The target is 2,4-dihydroxyhept-2-ene-1,7-dioic acid aldolase from Pseudomonadota, or possibly one domain of it: MSLNATAHVPTDTPGRYIGRLCKHFAHKLPVSHDETSGRIEFDGGVCLLKAENQGLSLRVESAREETLERLKQVVASHFERFAWQEALQLDWQ

The starting binder is an antibody Fv: VH: QVQLVQSGAEVKKPGASVKVSCKAFGYTLTGHEIHWVRQAPGQGLEWVGWINPYEGLTNYAQKFQGRVTMTRDTSISTAYMELSRLRSDDTAVYYCARFDFLQLSLDIWGQGTMVTVSS VL: DIQMTQSPSSVSASVGDRVTIACRASESIKLNLNWYQQRPGKAPQLLIYAISKLQSGVPSRFSGSGSGTDFTLTINSLQPEDFATYYCQQSGSLRLTFGGGTKLEIK

Folding the sequences together gives this model.
């Protein structure tokens, strides 16, 4: 059974963030993406990105709670660094 | 071998500017932020800011806002930090360091550049 | 900005001793706490990341622990090469901050 957390960020440019996040991790990790979706495969988990509901939806999944918490922090840190001028932050549910 | 190599020591007068370079070897510069950290003689580490070399985005510590500019030239794998209107209390060793997004840490440091500001 | 308070500012100890250094964040930084070692005249080097994970090549006598706002670096069986200054650093926000450092002097 896989644990997960989700976040949604309203933005006019979800595809831009999908592209930046995916391209940035592609240097080290398996990544696939297009203009509306992305998948980043971490050791022990995955991050899914989707342009929907007038924004960006993010989902992290892992079999282990410790790994899930680390993925939440890595993904949020990376996103918020790209979005700092727009003051966007992830709030995981 | 992954390393960051910085430009040599600088001596400047108050009011001048200094530009320190940081050249990356053994990895793709655009894959990691470059952070700048300084250390005055006998003092601790003070974070100055970061640049994301892929798109050129920057974030500066409030103390340096308006005096620091971070740039990069990806064609020569080099990041830069320029500090203007220098004061004697800007005398410090300036380090560049690579930020690893998976570790969320500064995993590779340059050797440091001594900047001395004196009359 | 998140303030990092490090204590003690200096400590003297003998080879073989166990040394503990404390670091406190002004707000929760979750798992985003790193430790650096800086030997005299050298650049800092990453020692521990994510509270307790040893960087490659770091001896097992170093360990990190803590959670939320309170963190500890422990050196078991102190060695002569451990004479250095140690810094904690948070990466829980976009603007990194360091503790004030702890200078470890060997008697």
């Amino acid at each position: 059974m896989s644990l997960n957390a989700t976040a949604h960020v309203p933005t006019d440019t979800p595809g831009r963030y999908i592209g930046r996040l995916c391209k940035h991790f592609a240097h080290k990790l398996p990544v696939s993406h297009d203009e509306t979706s992305g998948r980043i495969e971490f050791d022990g988990g995955v991050c899914l990105l989707k342009a929907e509901n007038q924004g960006l939806s993010l989902r992290v999944e892992s079999a282990r709670e410790e790994t899930l918490e680390r993925l939440k922090q890595v993904v949020a840190s990376h996103f918020e660094r790209f979005a700092w001028q727009e003051a966007l932050q992830l709030d995981w549910q | 071998q992954v390393q960051l190599v910085q430009s040599g020591a600088e001596v400047k007068k108050p009011g001048a500017s200094v530009k320190v370079s940081c050249k990356a070897f053994g990895y793709t510069l655009t894959g990691h932020e470059i952070h700048w950290v300084r250390q005055a003689p006998g003092q601790g580490l003070e974070w100055v800011g970061w640049i994301n070399p892929y798109e050129g985005l920057t974030n500066y510590a409030q103390k340096f806002q308006g005096r620091v500019t971070m740039t990069r030239d990806t064609s020569i794998s080099t990041a830069y930090m320029e500090l203007s209107r220098l004061r004697s209390d800007d005398t410090a060793v300036y380090y560049c360091a690579r930020f690893d997004f998976l570790q969320l840490s500064l995993d590779i440091w340059g050797q440091g550049t001594m900047v001395t500001v004196s009359s | 900005d998140i303030q990092m308070t490090q204590s003690p500012s200096s400590v003297s100890a003998s080879v073989g001793d166990r040394v503990t250094i404390a670091c406190r964040a002004s707000e929760s930084i979750k798992l985003n706490l790193n430790w650096y070692q800086q030997r005299p005249g050298k650049a800092p080097q990453l020692l521990i990341y994510a509270i307790s994970k040893l960087q490659s090549g770091v001896p097992s006598r170093f360990s990190g622990s803590g959670s939320g706002t309170d963190f500890t670096l422990t050196i078991n069986s102190l060695q002569p090469e451990d004479f250095a200054t140690y810094y904690c650093q948070q990466s829980g926000s976009l603007r990194l901050t360091f503790g004030g450092g702890t200078k470890l002097e060997i008697k």

The site is mostly helical. One stretch of the target presents Arg20, Lys23, His24 and Phe25, then runs into a loop carrying His27, Lys28 and Leu29. Another extends from Glu66 to Gln85 and includes Arg70, Val74, His78, Arg81 and Trp84, while a strand contributes Phe42.

Binder residues take the prefix H: or L: for the heavy or light chain, and target residues have none. Numbering is sequential along each chain and follows no antibody scheme. All structures and effects described here are computed predictions, plausible but unverified by measurement. Each mutant is compared with the baseline, the best design up to that point.

With H:Gly31His, in CDR-H1, the binder is predicted to hold the target more tightly. The glycine makes a backbone hydrogen bond to His24, whereas the histidine rests against His27. Elsewhere H:Leu102 loses touch with Leu29, and H:Arg98 no longer sits close to the like charge of Lys28. The new packing and the eased repulsion may both contribute. This mutant becomes the baseline.

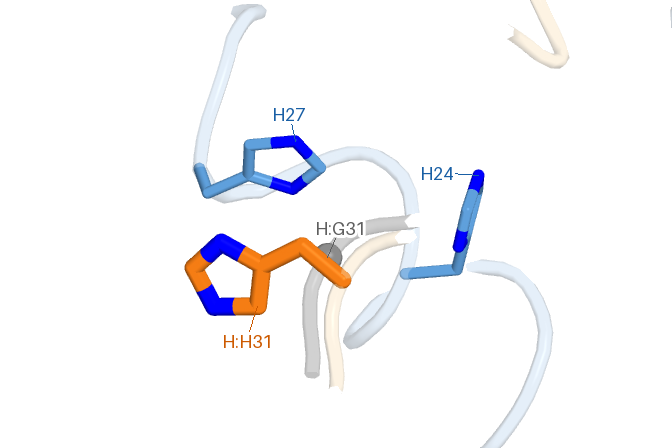
H:Gly31His beside target His24 and His27, with the old side chain in gray, the new one in orange and target residues in blue. In every panel, a dashed line is a polar contact in that particular model; the text counts only contacts that most of the models share.

For L:Leu94Trp, in CDR-L3, the computed verdict is strongly detrimental. The leucine lies against Arg81 and Trp84, and with tryptophan there the complex cannot be placed reliably. An indole may simply be too large for the space, though there are no trustworthy new contacts to check that against. The leucine stays.

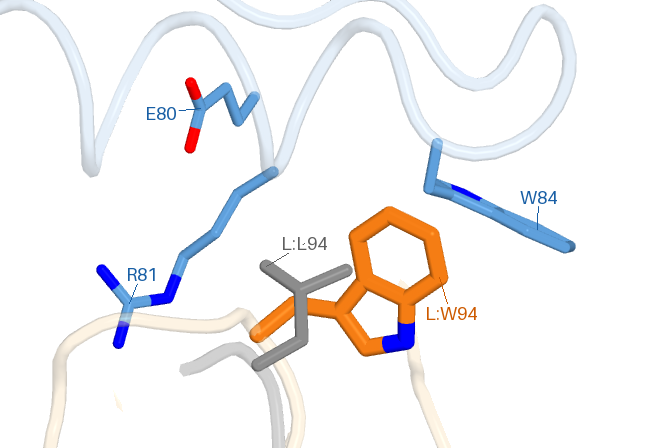
L:Leu94Trp with target Glu80, Arg81 and Trp84.

Next comes L:Leu94Asp, and predicted binding is greatly diminished. Again no dependable pose emerges. A carboxylate near Arg81 might look attractive, but it removes the nonpolar surface that meets Arg81 and Trp84, and Glu80 is close enough to be a possible source of repulsion. Together, the two rejected substitutions suggest a position suited to a medium-sized hydrophobic side chain.

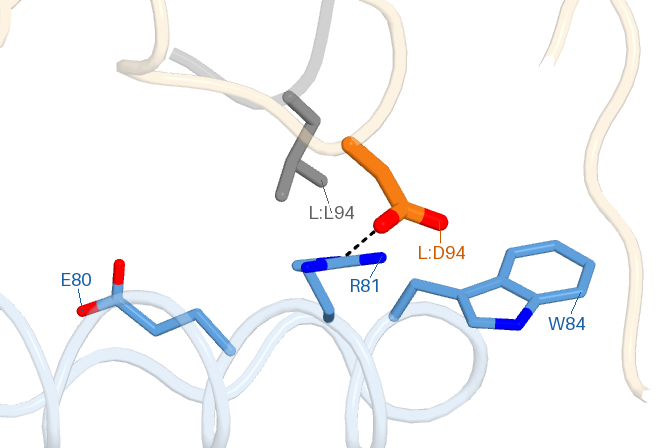
L:Leu94Asp with target Glu80, Arg81 and Trp84.

After H:Glu33Gln, in CDR-H1, the binder is expected to bind far less tightly. The glutamate both packs against Arg81 and forms a salt bridge with it, while the mutant has no well-defined binding arrangement. Glutamine has nearly the same shape without the charge, so the charge is probably what matters. The baseline keeps its glutamate.

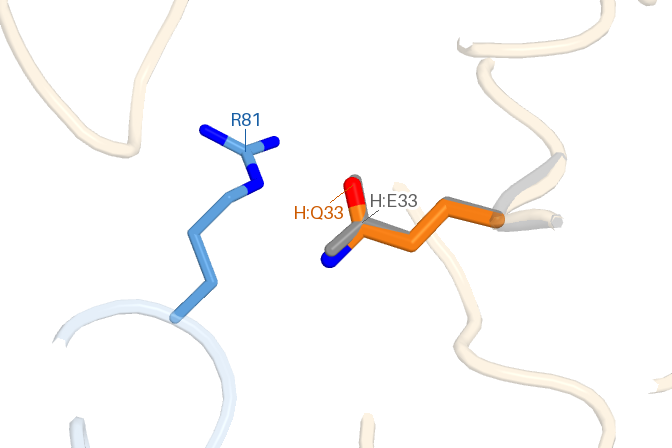
H:Glu33Gln, laid onto the earlier design's pose, with target Arg81.

The modelled verdict on H:Leu29Phe is that it is inconsequential. Neither side chain makes a persistent contact with the target from this CDR-H1 position, so the added ring has little to offer the interface. The substitution is not carried forward.

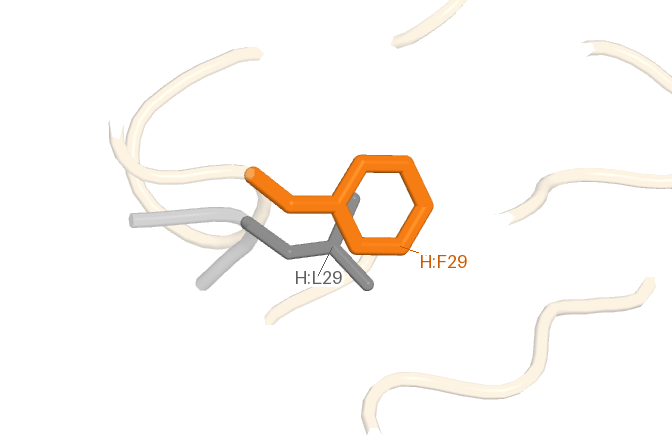
H:Leu29Phe, with no target residue close enough to be drawn.

Turning to CDR-H3, H:Phe101Gly enhances predicted binding. The phenylalanine sits among His24, His78 and Arg81, and the glycine gives up that packing for a backbone hydrogen bond to His78. A reasonable reading is that the rigid ring, for all the surface it covers, keeps the main chain from settling against the helix. The glycine joins the baseline.

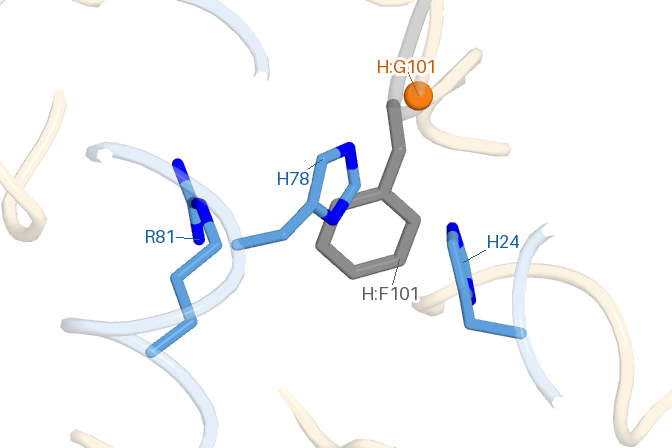
H:Phe101Gly with target His24, His78 and Arg81.

With H:Tyr54Phe, in CDR-H2, the binder is predicted to bind about as tightly as the baseline. Both rings lie against Arg20 and Lys23, but only tyrosine hydrogen-bonds to Lys23. That bond appears to be worth little, as is common where water can take the place of a hydroxyl. The baseline is unchanged.

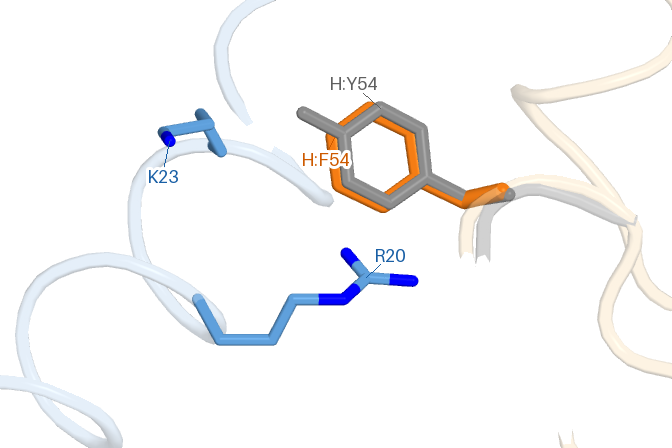
H:Tyr54Phe with target Arg20 and Lys23.

H:Gly101Arg comes out neutral in the prediction. The arginine keeps the backbone hydrogen bond to His78, adds a hydrogen bond to the main chain of His24, and stretches along His24, Phe25 and Lys28. H:His31 also gains a hydrogen bond to His27, and H:Leu104 meets His78. The position evidently has room for a long, flexible side chain, but the cost of ordering it and bringing its charge near Lys28 may cancel the gains. Glycine is retained.

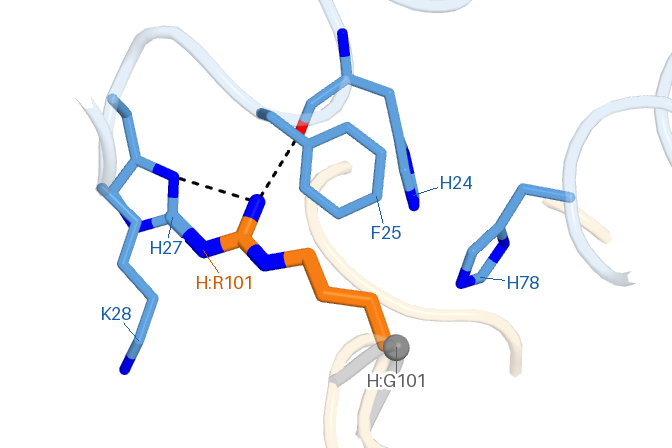
H:Gly101Arg with target His24, Phe25, His27, Lys28 and His78.

Consider H:Trp50Glu, in CDR-H2, which sharply diminishes computed binding. The tryptophan packs against Trp84, whereas the glutamate lies against Arg81 and forms a salt bridge with it. Meanwhile H:Glu33 loses both its packing and its salt bridge with that arginine, and H:Tyr54 comes away from Arg20. The new acid seems to take over an existing partner, sacrificing an aromatic contact for no net gain in charge pairing. The mutant is set aside.

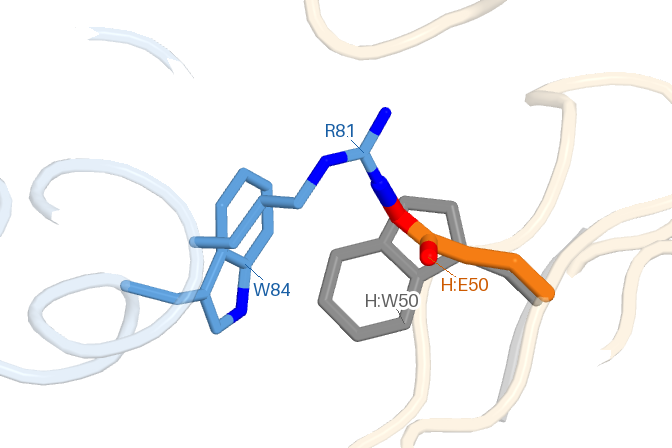
H:Trp50Glu with target Arg81 and Trp84.

Following H:Tyr54Asp, the binder is expected to grip the target more tightly. The tyrosine's packing against Arg20 and Lys23, and its hydrogen bond to the lysine, give way to a salt bridge with Lys23. The neighboring H:Glu55 also gains contact with Phe82. This basic patch of helix appears to prefer a complementary charge to an aromatic cover. The aspartate is carried forward.

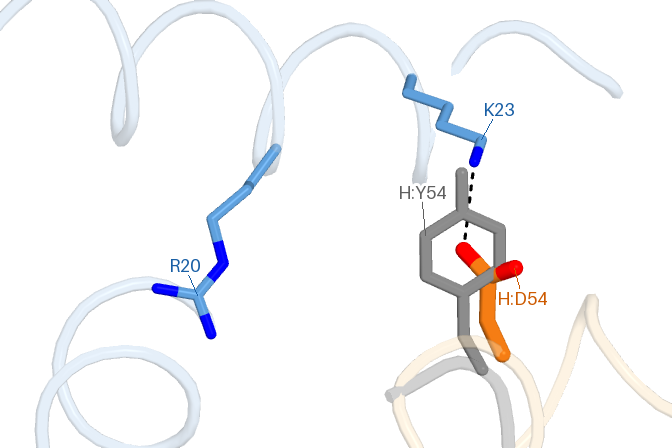
H:Tyr54Asp with target Arg20 and Lys23.

For L:Lys30Gly, in CDR-L1, the predicted effect is negligible. The lysine rests on Gln73, which the glycine only grazes, but L:Leu31 picks up a backbone hydrogen bond to the same glutamine. One modest interaction may be replacing another. The baseline keeps the lysine.

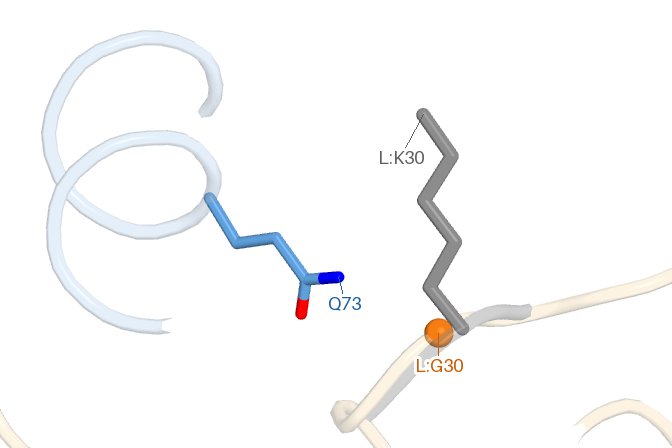
L:Lys30Gly with target Gln73.

In the H:Trp50Tyr mutant, modelled binding is diminished. In the current baseline the tryptophan packs against both Arg81 and Trp84, and the smaller tyrosine ring scarcely reaches either. H:Glu55 and H:Leu57 also lose their contacts with Phe82. Aromatic character alone seems insufficient, and the full breadth of the indole probably helps seat CDR-H2. Tryptophan stays.

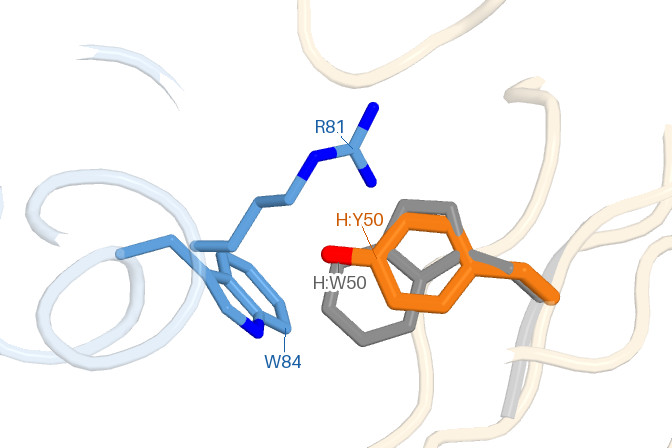
H:Trp50Tyr with target Arg81 and Trp84.

With L:Leu31Ile, predicted affinity stays about level with the baseline. Both isomers lie against Glu69 and Arg70. The isoleucine also reaches Gln73, as do H:Leu104 and L:Asn32 in this mutant. Extra packing around that polar side chain apparently buys little, and the substitution is not adopted.

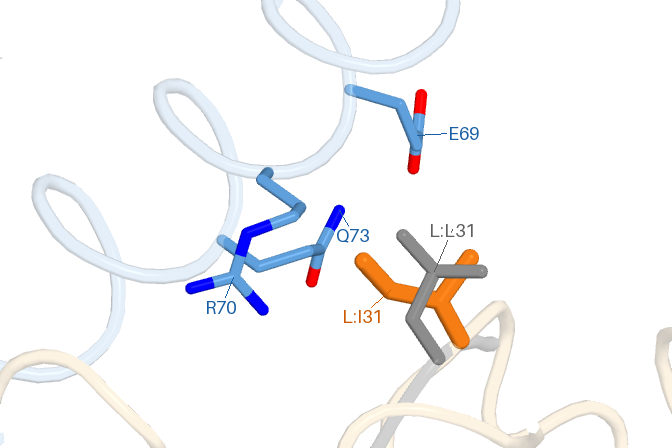
L:Leu31Ile with target Glu69, Arg70 and Gln73.

The same exchange in CDR-H3, H:Leu104Ile, is computed to be detrimental. Leucine covers Val74 and Ser77, while isoleucine shifts to Gln73 and Val74, and H:Glu55 parts from Phe82. Moving the branch nearer the backbone probably spoils the fit against this part of the helix, even though the side chain remains hydrophobic. The leucine is kept.

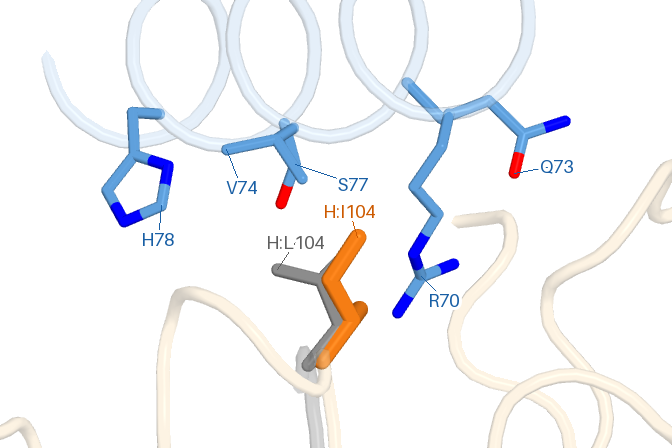
H:Leu104Ile with target Arg70, Gln73, Val74, Ser77 and His78.

Back in CDR-H1, H:His32Tyr leaves predicted binding essentially unaffected. The histidine only brushes His27 and Lys28, and the longer tyrosine makes fuller contact with Lys28. A larger ring is accommodated beside the target's loop but brings no clear advantage, so histidine remains.

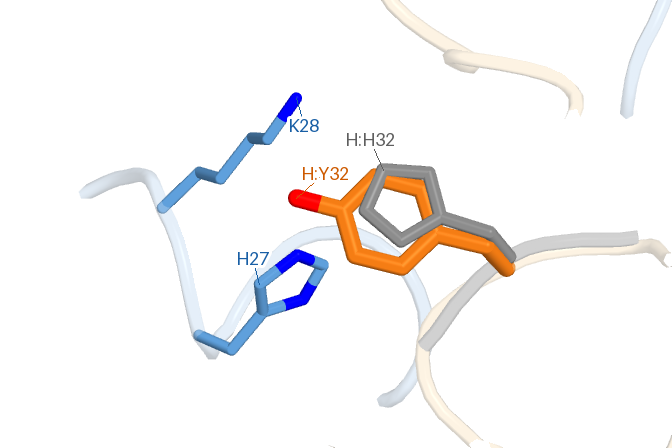
H:His32Tyr with target His27 and Lys28.

After H:His32Ile, the binder is expected to bind much more weakly. The isoleucine has no lasting contact with the target, although losing the histidine's light touch hardly explains so large an effect. Other contacts shift as well: H:His31 gains a backbone hydrogen bond to His24 and H:Leu104 meets His78, while H:Asp54 loses its salt bridge to Lys23 and H:Glu55 leaves Phe82. Perhaps a flat ring here supports the arrangement of the loops in a way that a beta-branched side chain cannot. The baseline stands.

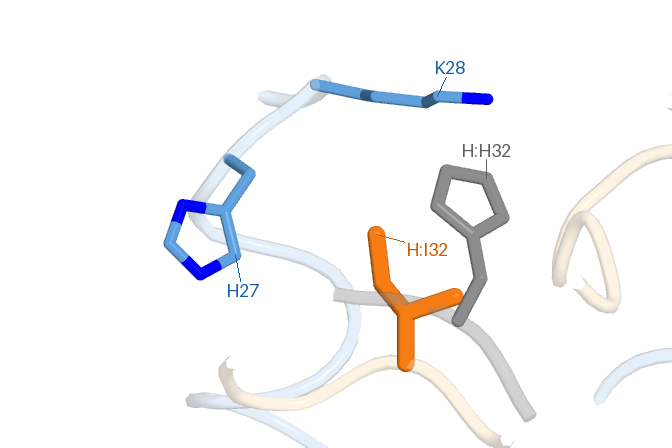
H:His32Ile with target His27 and Lys28.

H:Trp50Glu, now made on the baseline containing H:Asp54, is again predicted to be detrimental, though by a smaller margin. The indole's packing against Arg81 and Trp84 is replaced by a salt bridge to Arg81, and once more H:Glu33 loses its own. H:Leu57 comes away from Phe82 and Trp84, while H:Leu104 gains contact with Arg70 and Gln73. The repetition supports the idea that the two acids compete for one arginine. Tryptophan is retained.

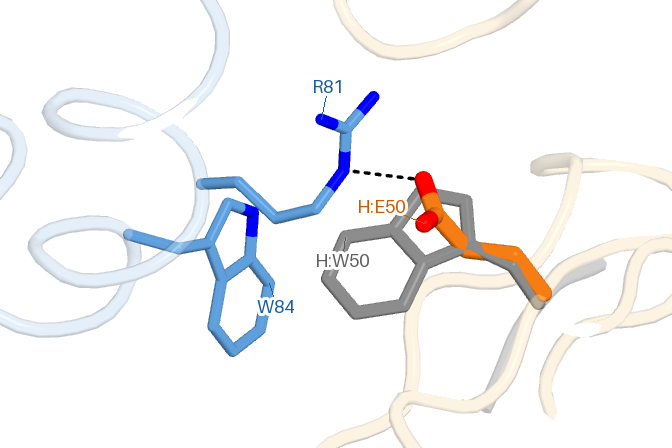
H:Trp50Glu with target Arg81 and Trp84.

With H:Leu104Glu, modelled binding is greatly diminished. Where leucine packs against Val74 and Ser77, glutamate keeps the Val74 contact, hydrogen-bonds to Ser77 and forms a salt bridge with Arg70. L:Asn32 replaces L:Lys30 in packing against Gln73, and H:Glu55 loses Phe82. The new polar contacts look favorable and do not themselves explain the result. Most likely they fail to repay the cost of stripping water from a carboxylate beside a valine. The substitution is dropped.

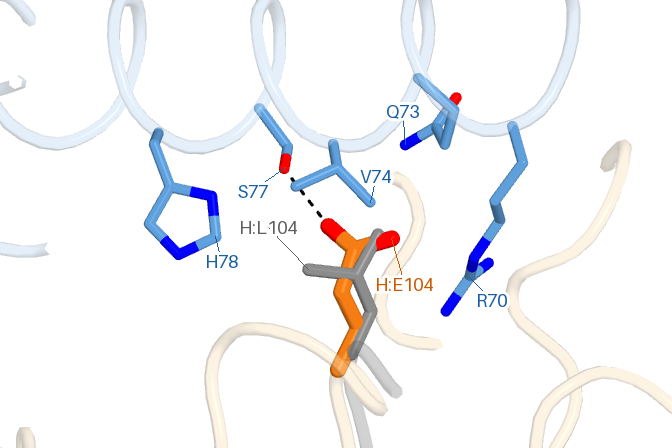
H:Leu104Glu with target Arg70, Gln73, Val74, Ser77 and His78.

The best design overall is H:Gly31His/H:Phe101Gly/H:Tyr54Asp, which has a confidently modelled interface and is predicted to bind far better than the starting Fv: VH: QVQLVQSGAEVKKPGASVKVSCKAFGYTLTHHEIHWVRQAPGQGLEWVGWINPDEGLTNYAQKFQGRVTMTRDTSISTAYMELSRLRSDDTAVYYCARFDGLQLSLDIWGQGTMVTVSS VL: DIQMTQSPSSVSASVGDRVTIACRASESIKLNLNWYQQRPGKAPQLLIYAISKLQSGVPSRFSGSGSGTDFTLTINSLQPEDFATYYCQQSGSLRLTFGGGTKLEIK

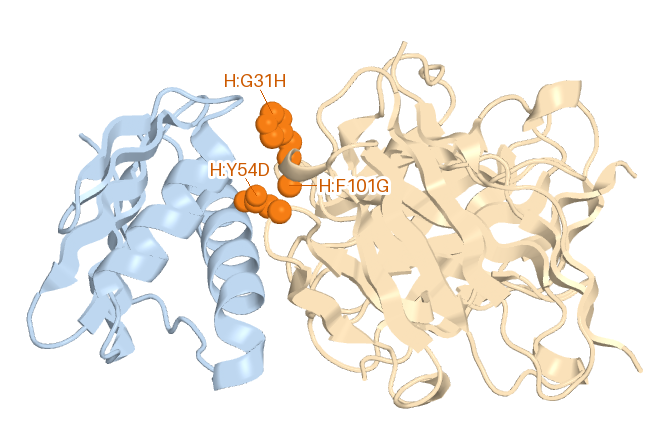
The whole final complex, with the target in pale blue, the binder in pale orange and the side chains that differ from the start as orange spheres.

For this target, the predictions favor a binder that surrounds Arg81 and Trp84 with one acid and well-fitted hydrophobic side chains: glutamate at H:33, tryptophan at H:50 and leucine at L:94. H:Leu57, H:Asn59 and H:Phe99 add to that packing, although no mutant tests them. The basic patch at Arg20 and Lys23 suits acids, with H:Asp54 paired to the lysine and the unvaried H:Glu55 to the arginine. Along the helix from Arg70 to His78, the favored CDR-H3 has leucine at H:104 and a residue at H:101 that permits the backbone hydrogen bond to His78, as glycine and arginine both do. Beside the target's loop, histidine is preferred to glycine at H:31, and H:32 does best with a ring, either histidine or tyrosine. The substitutions tried at H:29, L:30 and L:31 make little difference.

The predictions argue against neutralizing H:33, putting a smaller ring or a second acid at H:50, and adding bulk or negative charge at L:94. They also disfavor phenylalanine at H:101, isoleucine at H:32 or H:104, and an acid against Val74. A new salt bridge looks most useful where its partner is not already paired and the existing hydrophobic fit around Val74 and Trp84 is left intact.